# Fitting an antibody to a Kaistia TNase-like domain

The target is a TNase-like domain-containing protein from Kaistia, and the sequence used here may be a single domain of it. The site is a largely helical surface, bordered by loops and strands, that mixes charged and hydrophobic side chains.

Target sequence: MAGDDIVMIHGQRLALHGVDLPSADAVCTTSGGRKWPCGRHVREELARAAALDEVVCRPAERETAICRIGGIDIGALLVKEGLARASGDYQALEDRARAAKVGIWE

Starting antibody Fv: VH: EVKLEESGGGLVQPGGSMKLSCVASGFELGNALINWVRQSPEKGLEWVAEINDIFRIGGTHYAESVKGRFTISRDDSKSSVYLQMNNLRPEDTGIYYCTRTNIVKYHYWGQGTLVTVSA VL: DIVLTQSPASLAVSLGQRATISCRASESLDEDGLSDMNWFQQKPGQPPKLLIYSLSNLASGVPARFSGSGSGTDFSLNIHPMEEDDIAMYFCQQAWFPPRTFGGGTKLEIK

Every structure and verdict here comes from computation, with no affinity measured. Each trial applies several edits to the template, the best design so far, so explanations for individual edits are inferences. Numbering is sequential along each chain. Antibody residues carry VH or VL, and all others belong to the target.

## The light-chain loops and CDR-H2

Trial 1, VH p.Gly59Phe with VL p.Leu34Val/p.Asp36Ser/p.Asn57Glu, is far inferior by the score. In the template, VL Leu34 rests against Ala76, Lys80 and Leu93, while VL Asp36 forms a salt bridge with Lys80. Shortening one and neutralizing the other may loosen this patch, but the variant has no reliable pose to inspect.

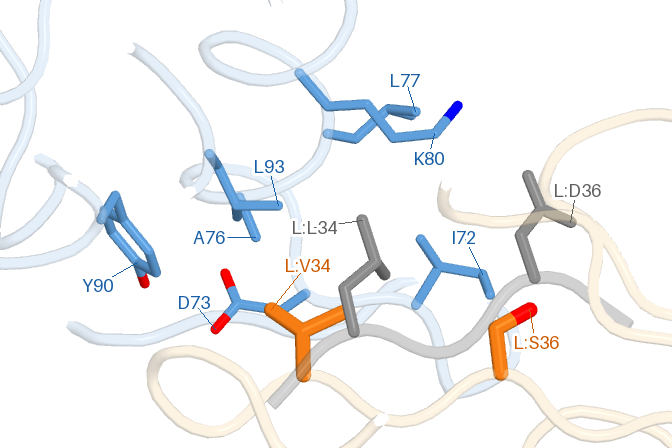
VL p.Leu34Val/p.Asp36Ser near Ala76, Lys80 and Leu93, with old side chains gray, new ones orange and target residues blue. Dashes in these pictures mark polar contacts in a single prediction; only those that persist from model to model count as bonds in the text.

Trial 2 combines VH p.Phe55Leu/p.Arg56Lys with VL p.Glu31Pro/p.Asp32Tyr, and computed binding goes down. VL Asp32 hydrogen-bonds to the backbone of Ala92 and Leu93, whereas tyrosine keeps only the Leu93 bond and the neighboring proline makes no lasting contact. VH Lys56 gives up arginine's packing on Trp36 and hydrogen bond to His41. New contacts from VH Leu55 apparently do not compensate.

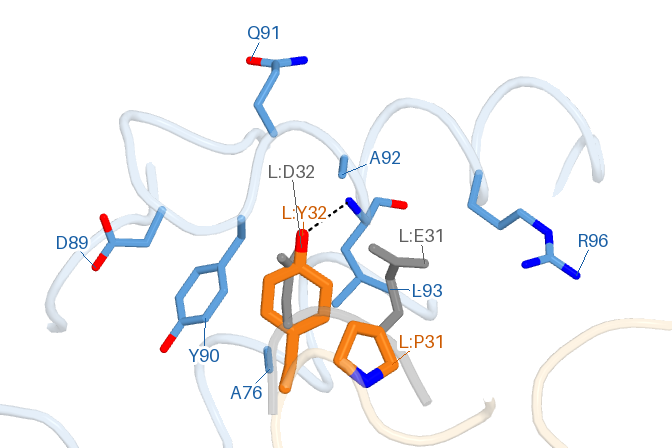
VL p.Glu31Pro/p.Asp32Tyr beside Tyr90, Ala92 and Leu93.

Trial 3, VL p.Leu34Arg/p.Ser54Gly/p.Asn57Asp/p.Ala95Ile, is predicted to be severely damaging. Arginine brings a positive charge to where VL Leu34 lies against Lys80 and Leu93, and glycine removes the VL Ser54 side chain beside Ile72. Either could hurt, though the modelled complex is too uncertain to say.

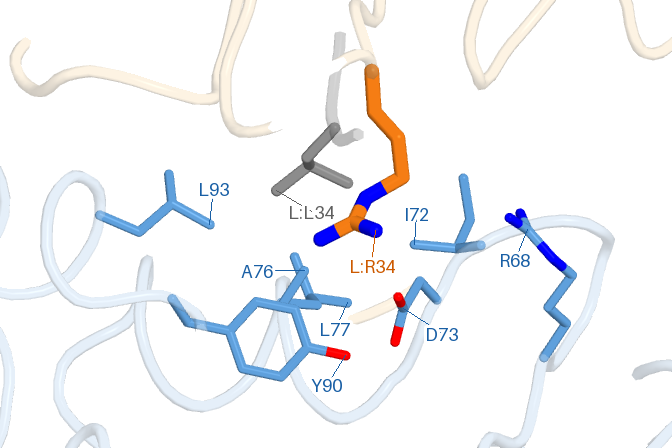
VL p.Leu34Arg overlaid near Ala76, Leu77 and Leu93.

Trial 4, VH p.Asp53Ser/p.Arg56Lys with VL p.Ser28Ala/p.Phe97Tyr, leaves computed binding about level, and the template stays. Replacing VH Asp53 removes a negative charge near Glu45, and the VL Ala28 backbone hydrogen-bonds to Arg96. Meanwhile VH Lys56 disengages, and VL Tyr97 retains only Ala100 from phenylalanine's broad footprint. Gains and losses plausibly cancel.

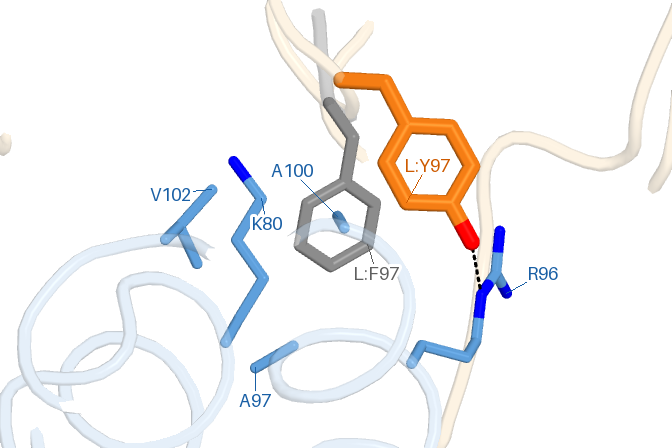
VL p.Phe97Tyr among Lys80, Arg96, Ala100 and Val102.

Trial 5 applies VH p.Phe55Met/p.Val104Tyr with VL p.Leu34Met/p.Pro98Trp and is computed to be highly unfavorable. Methionine replaces the VH Phe55 ring that lies on Pro37 and His41, while bulky aromatics replace VH Val104 and VL Pro98, which only graze the target. Lost packing or crowding could be responsible, but no dependable structure emerges.

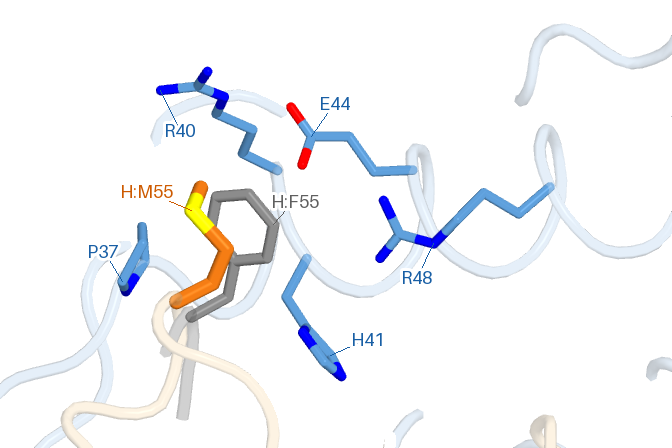
VH p.Phe55Met near Pro37, His41 and Glu44.

With trial 6, VH p.Asp53Tyr/p.Arg56Leu and VL p.Asp36Gly/p.Ser54Arg, computed binding goes down sharply. Glycine cannot reproduce the salt bridge from VL Asp36 to Lys80, and arginine may be too large for the place VL Ser54 occupies against Ile72. The variant's own contacts remain unresolved.

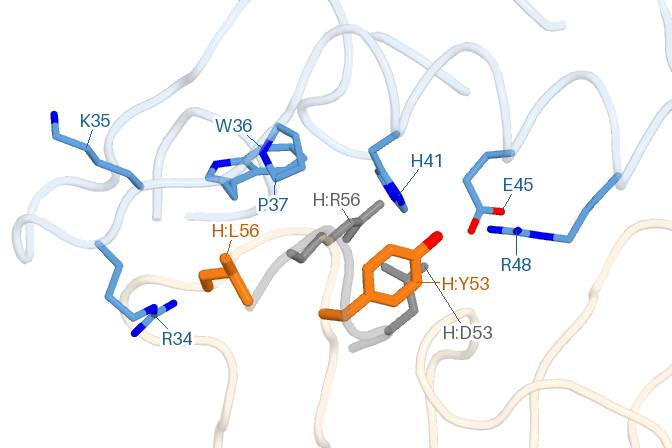
VH p.Asp53Tyr/p.Arg56Leu overlaid near Trp36, His41 and Glu45.

Trial 7, VH p.Asn31Glu/p.Phe55Tyr/p.Arg56Leu, is predicted to be tolerated, with no clear gain to carry forward. Each new side chain keeps its predecessor's packing: VH Glu31 on Arg48, VH Tyr55 on Pro37 and His41, and VH Leu56 on Trp36 and His41. Arginine's hydrogen bond to His41 therefore looks dispensable. Despite its charge, the glutamate forms no salt bridge with Arg48.

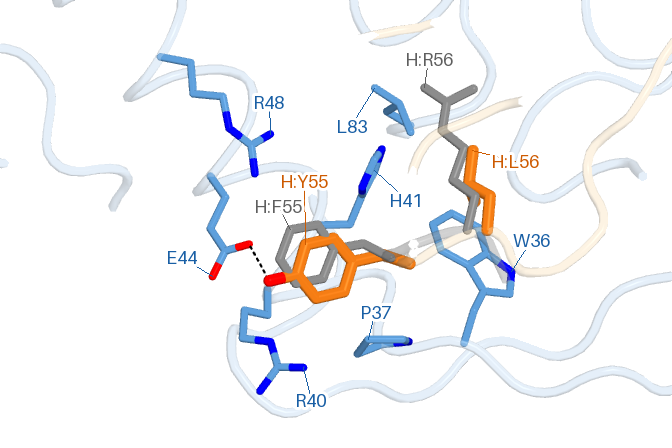
VH p.Phe55Tyr/p.Arg56Leu against Trp36, Pro37 and His41.

Trial 8 pairs VH p.Gly59Ser with VL p.Tyr53Phe/p.Asn57Lys/p.Arg100Lys and is markedly inferior by the score. VL Tyr53, a framework residue, leans on Ile72 and hydrogen-bonds to the Gly70 backbone. Phenylalanine lacks the hydroxyl for that bond, a possible cause that stays tentative because the antibody cannot be placed reliably.

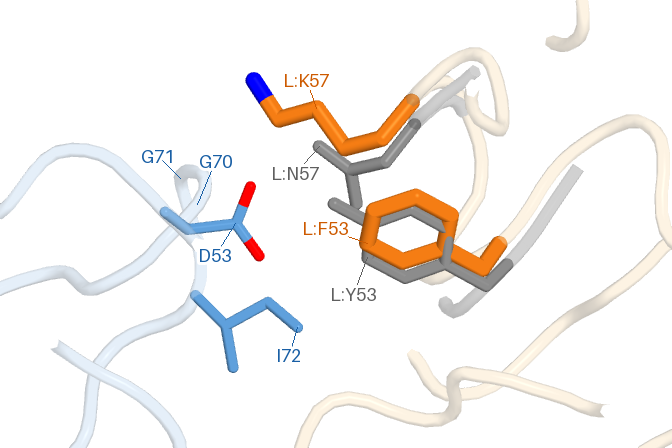
VL p.Tyr53Phe/p.Asn57Lys beside Gly70, Gly71 and Ile72.

## The Trp36 strand and the central helices

Trial 9, VH p.Ile57Pro/p.Gly58Asp with VL p.Ala95Gly/p.Phe97Gln, is computed to be favorable and becomes the template. Where glycine made no lasting contact, VH Asp58 forms a salt bridge with Arg34. VH Pro57 keeps the packing on Trp36 and may stiffen the loop, while VH Arg56 gains a salt bridge with Glu106. VL Gly95 preserves a backbone hydrogen bond to Lys80, and VL Gln97 trades broad packing for a hydrogen bond to Arg96. Better charge pairing is a likely contributor.

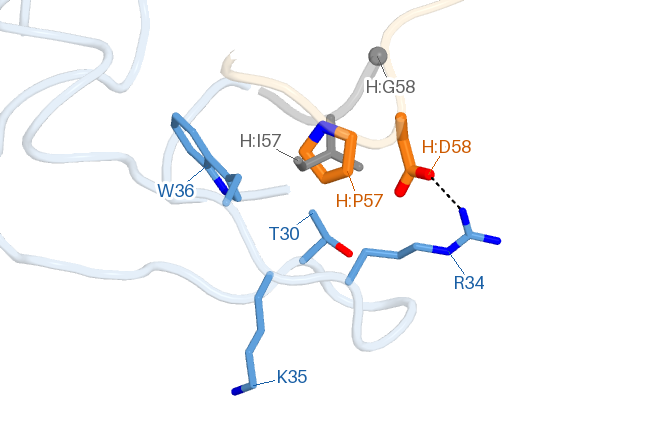
VH p.Ile57Pro/p.Gly58Asp near Thr30, Arg34 and Trp36.

Trial 10, VH p.Arg56Ala/p.Ile103His with VL p.Leu34Phe/p.Asp36Glu, is predicted to be damaging. VH Ala56 only brushes Trp36 and His41 and cannot pair with Glu106. The other edits look benign: VH His103 hydrogen-bonds to Glu45, VL Phe34 reaches Ile72, and VL Glu36 still bridges to Lys80. Truncating the arginine is the most visible cost.

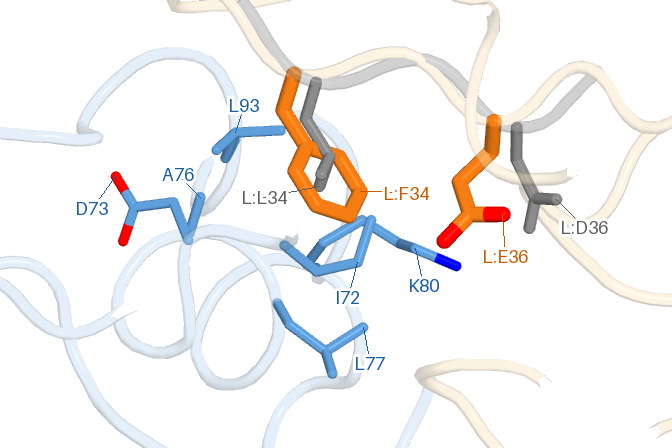
VL p.Leu34Phe/p.Asp36Glu near Ile72, Leu77 and Lys80.

Trial 11 brings VH p.Pro57Gln/p.Asp58Asn/p.Ile103Thr with VL p.Glu27Asp, and computed binding goes down. Neutral VH Asn58 loses the Arg34 salt bridge, and VH Gln57 packs against Arg34 instead of Trp36. VH Ile103 nestles among Glu45, Leu77, Glu81 and Leu83, whereas the smaller, more polar threonine hardly reaches the surface. Both charge pairing and packing seem to suffer.

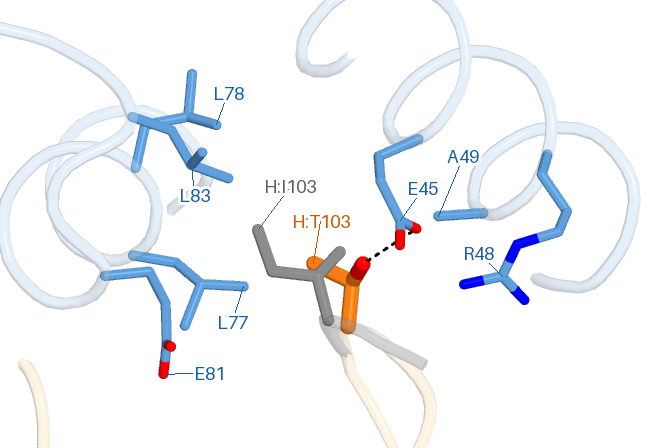
VH p.Ile103Thr among Glu45, Leu77, Glu81 and Leu83.

Trial 12, VH p.Phe55Tyr/p.Ile103Leu/p.Tyr106Met with VL p.Glu31Val, is superior by the score and takes over as the template. VH Tyr55 stays on Pro37 and His41 and adds a hydrogen bond to Glu44. VL Val31 extends its position's packing from Ala92 and Leu93 to Arg96, and VL Asp32 gains a bond to the Gln91 backbone. These gains appear to outweigh the losses, as VH Leu103 keeps only Leu77 and VH Met106 lets go of target Asp53. The same tyrosine edit was part of the neutral trial 7, so its value may depend on context.

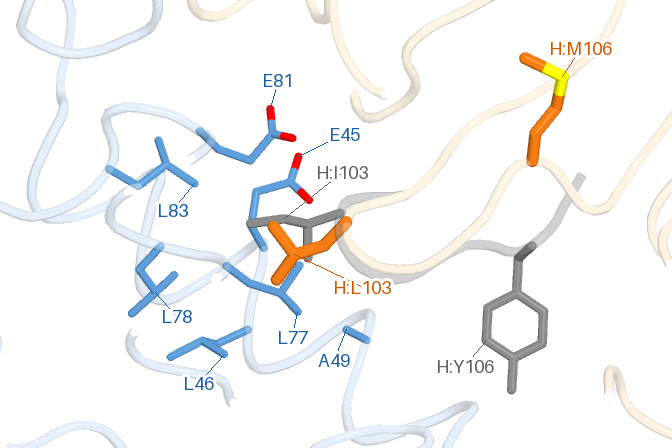
VH p.Ile103Leu/p.Tyr106Met with Glu45, Ala49 and Leu77.

## The Leu93 helix and the Arg48 edge

Trial 13, VH p.Tyr55His/p.Asn102Pro with VL p.Asp32Gly/p.Leu34Trp, is computed to be unfavorable. VL Asp32 hydrogen-bonds to the backbone of Gln91, Ala92 and Leu93 at the start of a helix, where exposed amide groups welcome a carboxylate. Glycine loses those bonds, and VH His55 loses His41 and Glu44. Wider packing by VL Trp34 seems insufficient to make up the difference.

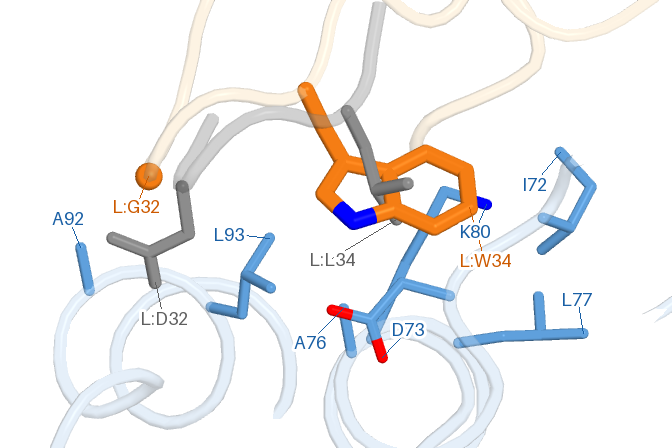
VL p.Asp32Gly/p.Leu34Trp near Ile72, Lys80, Ala92 and Leu93.

In trial 14, VH p.Tyr55Phe with VL p.Asp32Leu/p.Leu34Ile/p.Tyr53Asp, computed binding goes down steeply. The edits remove the VH Tyr55 hydroxyl facing Glu44, the VL Asp32 carboxylate at the helix start, and the VL Tyr53 ring on Ile72. Without a trustworthy pose, their effects cannot be traced further.

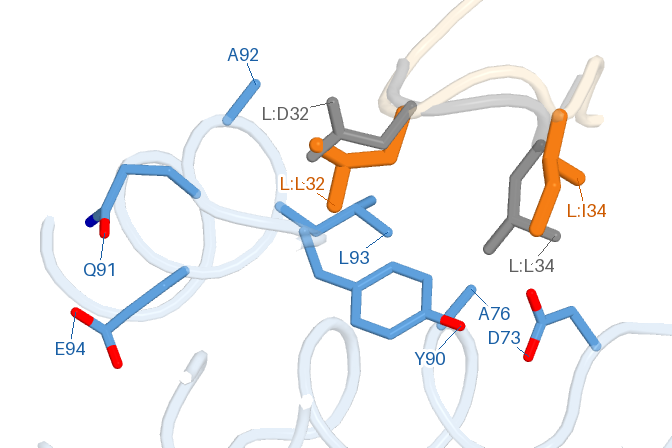
VL p.Asp32Leu/p.Leu34Ile overlaid near Ala76, Tyr90, Ala92 and Leu93.

Trial 15, VH p.Asn31Asp with VL p.Met37Leu/p.Trp96Leu, is predicted to be advantageous and supplies the new template. VH Asp31 keeps asparagine's size and its packing on Arg48 while adding a salt bridge. VL Leu96 rests on Arg96, whereas tryptophan lay against Ile72, Leu77 and Lys80. Salt bridges return between VL Asp36 and Lys80 and between VL Glu27 and Arg96, perhaps because the smaller side chain lets the loops settle. VL Leu37 has no persistent target contact, so any effect is probably indirect.

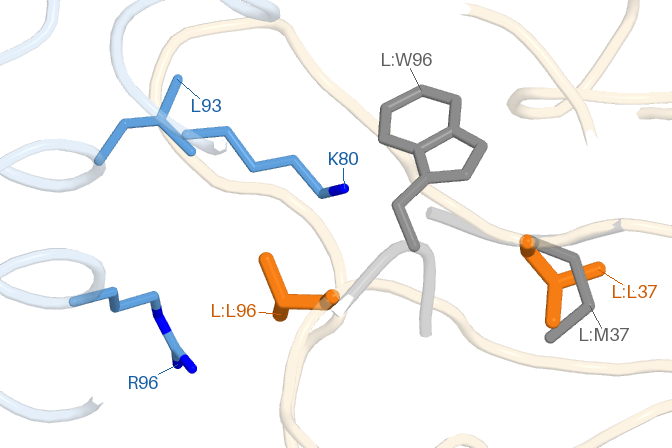
VL p.Met37Leu/p.Trp96Leu in an overlay with Lys80, Leu93 and Arg96.

Trial 16 joins VH p.Lys105Arg to VL p.Asp32Gly/p.Asn57Asp/p.Leu96Met and is inferior by the score. VH Arg105 maintains the salt bridge to target Asp53, VL Asp57 stays peripheral, and VL Met96 touches Lys80 instead of Arg96. The likeliest cost is again VL Gly32, which abandons the bonds to the helix backbone.

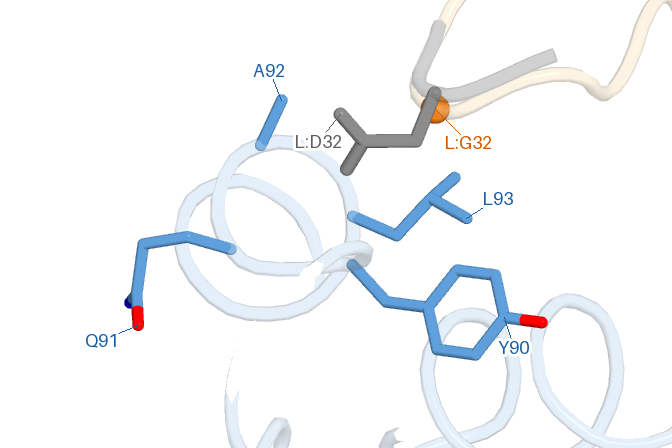
VL p.Asp32Gly beside Tyr90, Gln91, Ala92 and Leu93.

Trial 17, VH p.Asp31Thr/p.Val104Leu with VL p.Val31Ala/p.Asp32Gly, is predicted to be damaging. The helix backbone bonds disappear, and VL Ala31 retains only Leu93. VH Thr31 cannot form the Arg48 salt bridge, and the CDR-H2 bridges to Arg34 and Glu106 also go. VH Leu104 swaps Ile69 for Ile72 and Leu77, apparently too little to offset these losses.

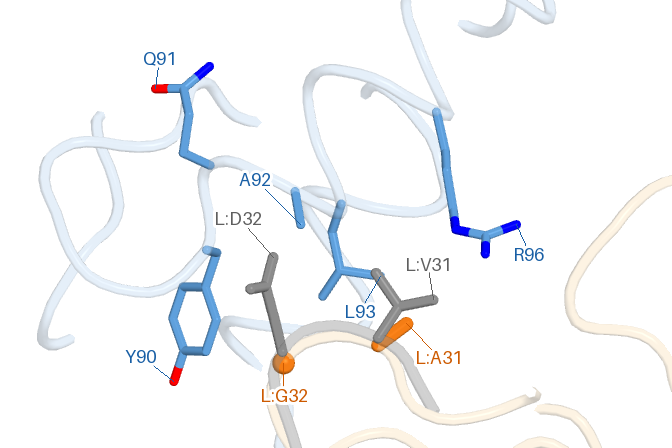
VL p.Val31Ala/p.Asp32Gly near Ala92, Leu93 and Arg96.

Trial 18, VH p.Asp31Tyr with VL p.Val31Ile/p.Asp32Glu/p.Gln97Phe, is computed to be unfavorable. Packing largely survives, which points to polar interactions as the cause. VH Tyr31 lacks the salt bridge to Arg48, and VL Phe97 lacks the hydrogen bond to Arg96. VL Glu32 keeps the backbone bonds, but its longer side chain brings negative charge close to Asp89.

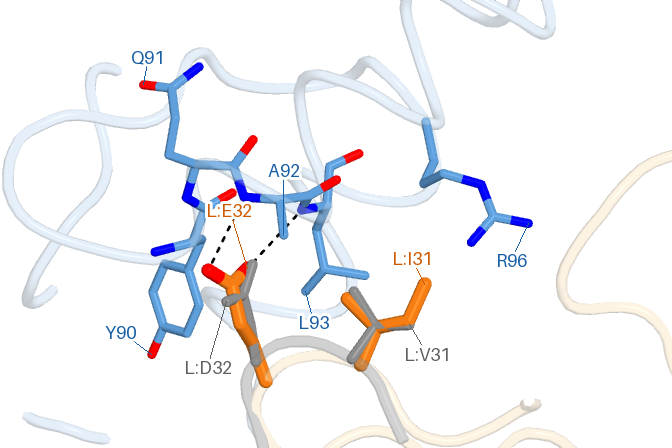
VL p.Val31Ile/p.Asp32Glu near Gln91, Ala92, Leu93 and Arg96.

## The whole interface

The best design overall comes from trial 15 and also carries the edits of trials 9 and 12. It is far superior to the start by the score, and its interface is predicted with confidence.

Final design: VH: EVKLEESGGGLVQPGGSMKLSCVASGFELGDALINWVRQSPEKGLEWVAEINDIYRPDGTHYAESVKGRFTISRDDSKSSVYLQMNNLRPEDTGIYYCTRTNLVKMHYWGQGTLVTVSA VL: DIVLTQSPASLAVSLGQRATISCRASESLDVDGLSDLNWFQQKPGQPPKLLIYSLSNLASGVPARFSGSGSGTDFSLNIHPMEEDDIAMYFCQQGLQPPRTFGGGTKLEIK

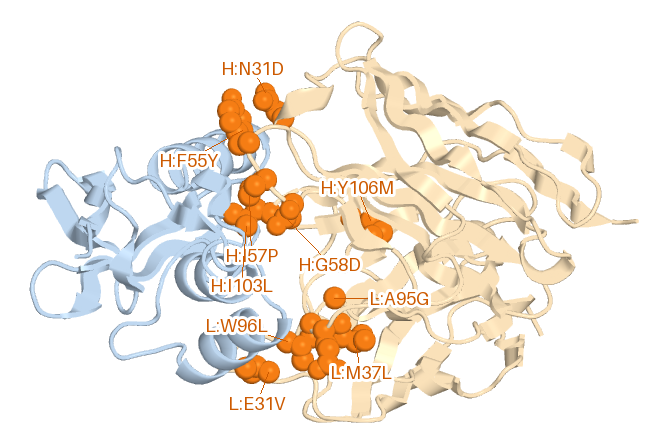
The final complex, with the target pale blue, the antibody pale orange and side chains that differ from the start as orange spheres.

On the light chain, the predictions favor a short carboxylate, VL Asp32, against the backbone of Gln91 to Leu93, flanked by hydrophobic VL Val31 and VL Leu34. VL Asp36 pairs with Lys80, VL Tyr53 and small VL Ser54 cover Ile72, and VL Glu27, VL Leu96 and VL Gln97 meet Arg96. Every trial that replaces VL Asp32, VL Leu34, VL Asp36, VL Tyr53 or VL Ser54 lowers computed binding, though always alongside other edits.

On the heavy chain, the predictions favor complementary charges: VH Asp31 for Arg48, VH Asp58 for Arg34, VH Arg56 for Glu106 and VH Lys105 for target Asp53. They also favor an aromatic ring such as VH Tyr55 on Pro37 and His41, VH Pro57 on Trp36, and leucine or isoleucine at VH 103 against Leu77.

The predictions argue against removing or lengthening the carboxylate at the helix start, neutralizing the aspartates that face Arg34, Arg48 and Lys80, and shrinking VH 56 or VH 103 until they lose their packing. Added bulk elsewhere does not appear to repay those losses.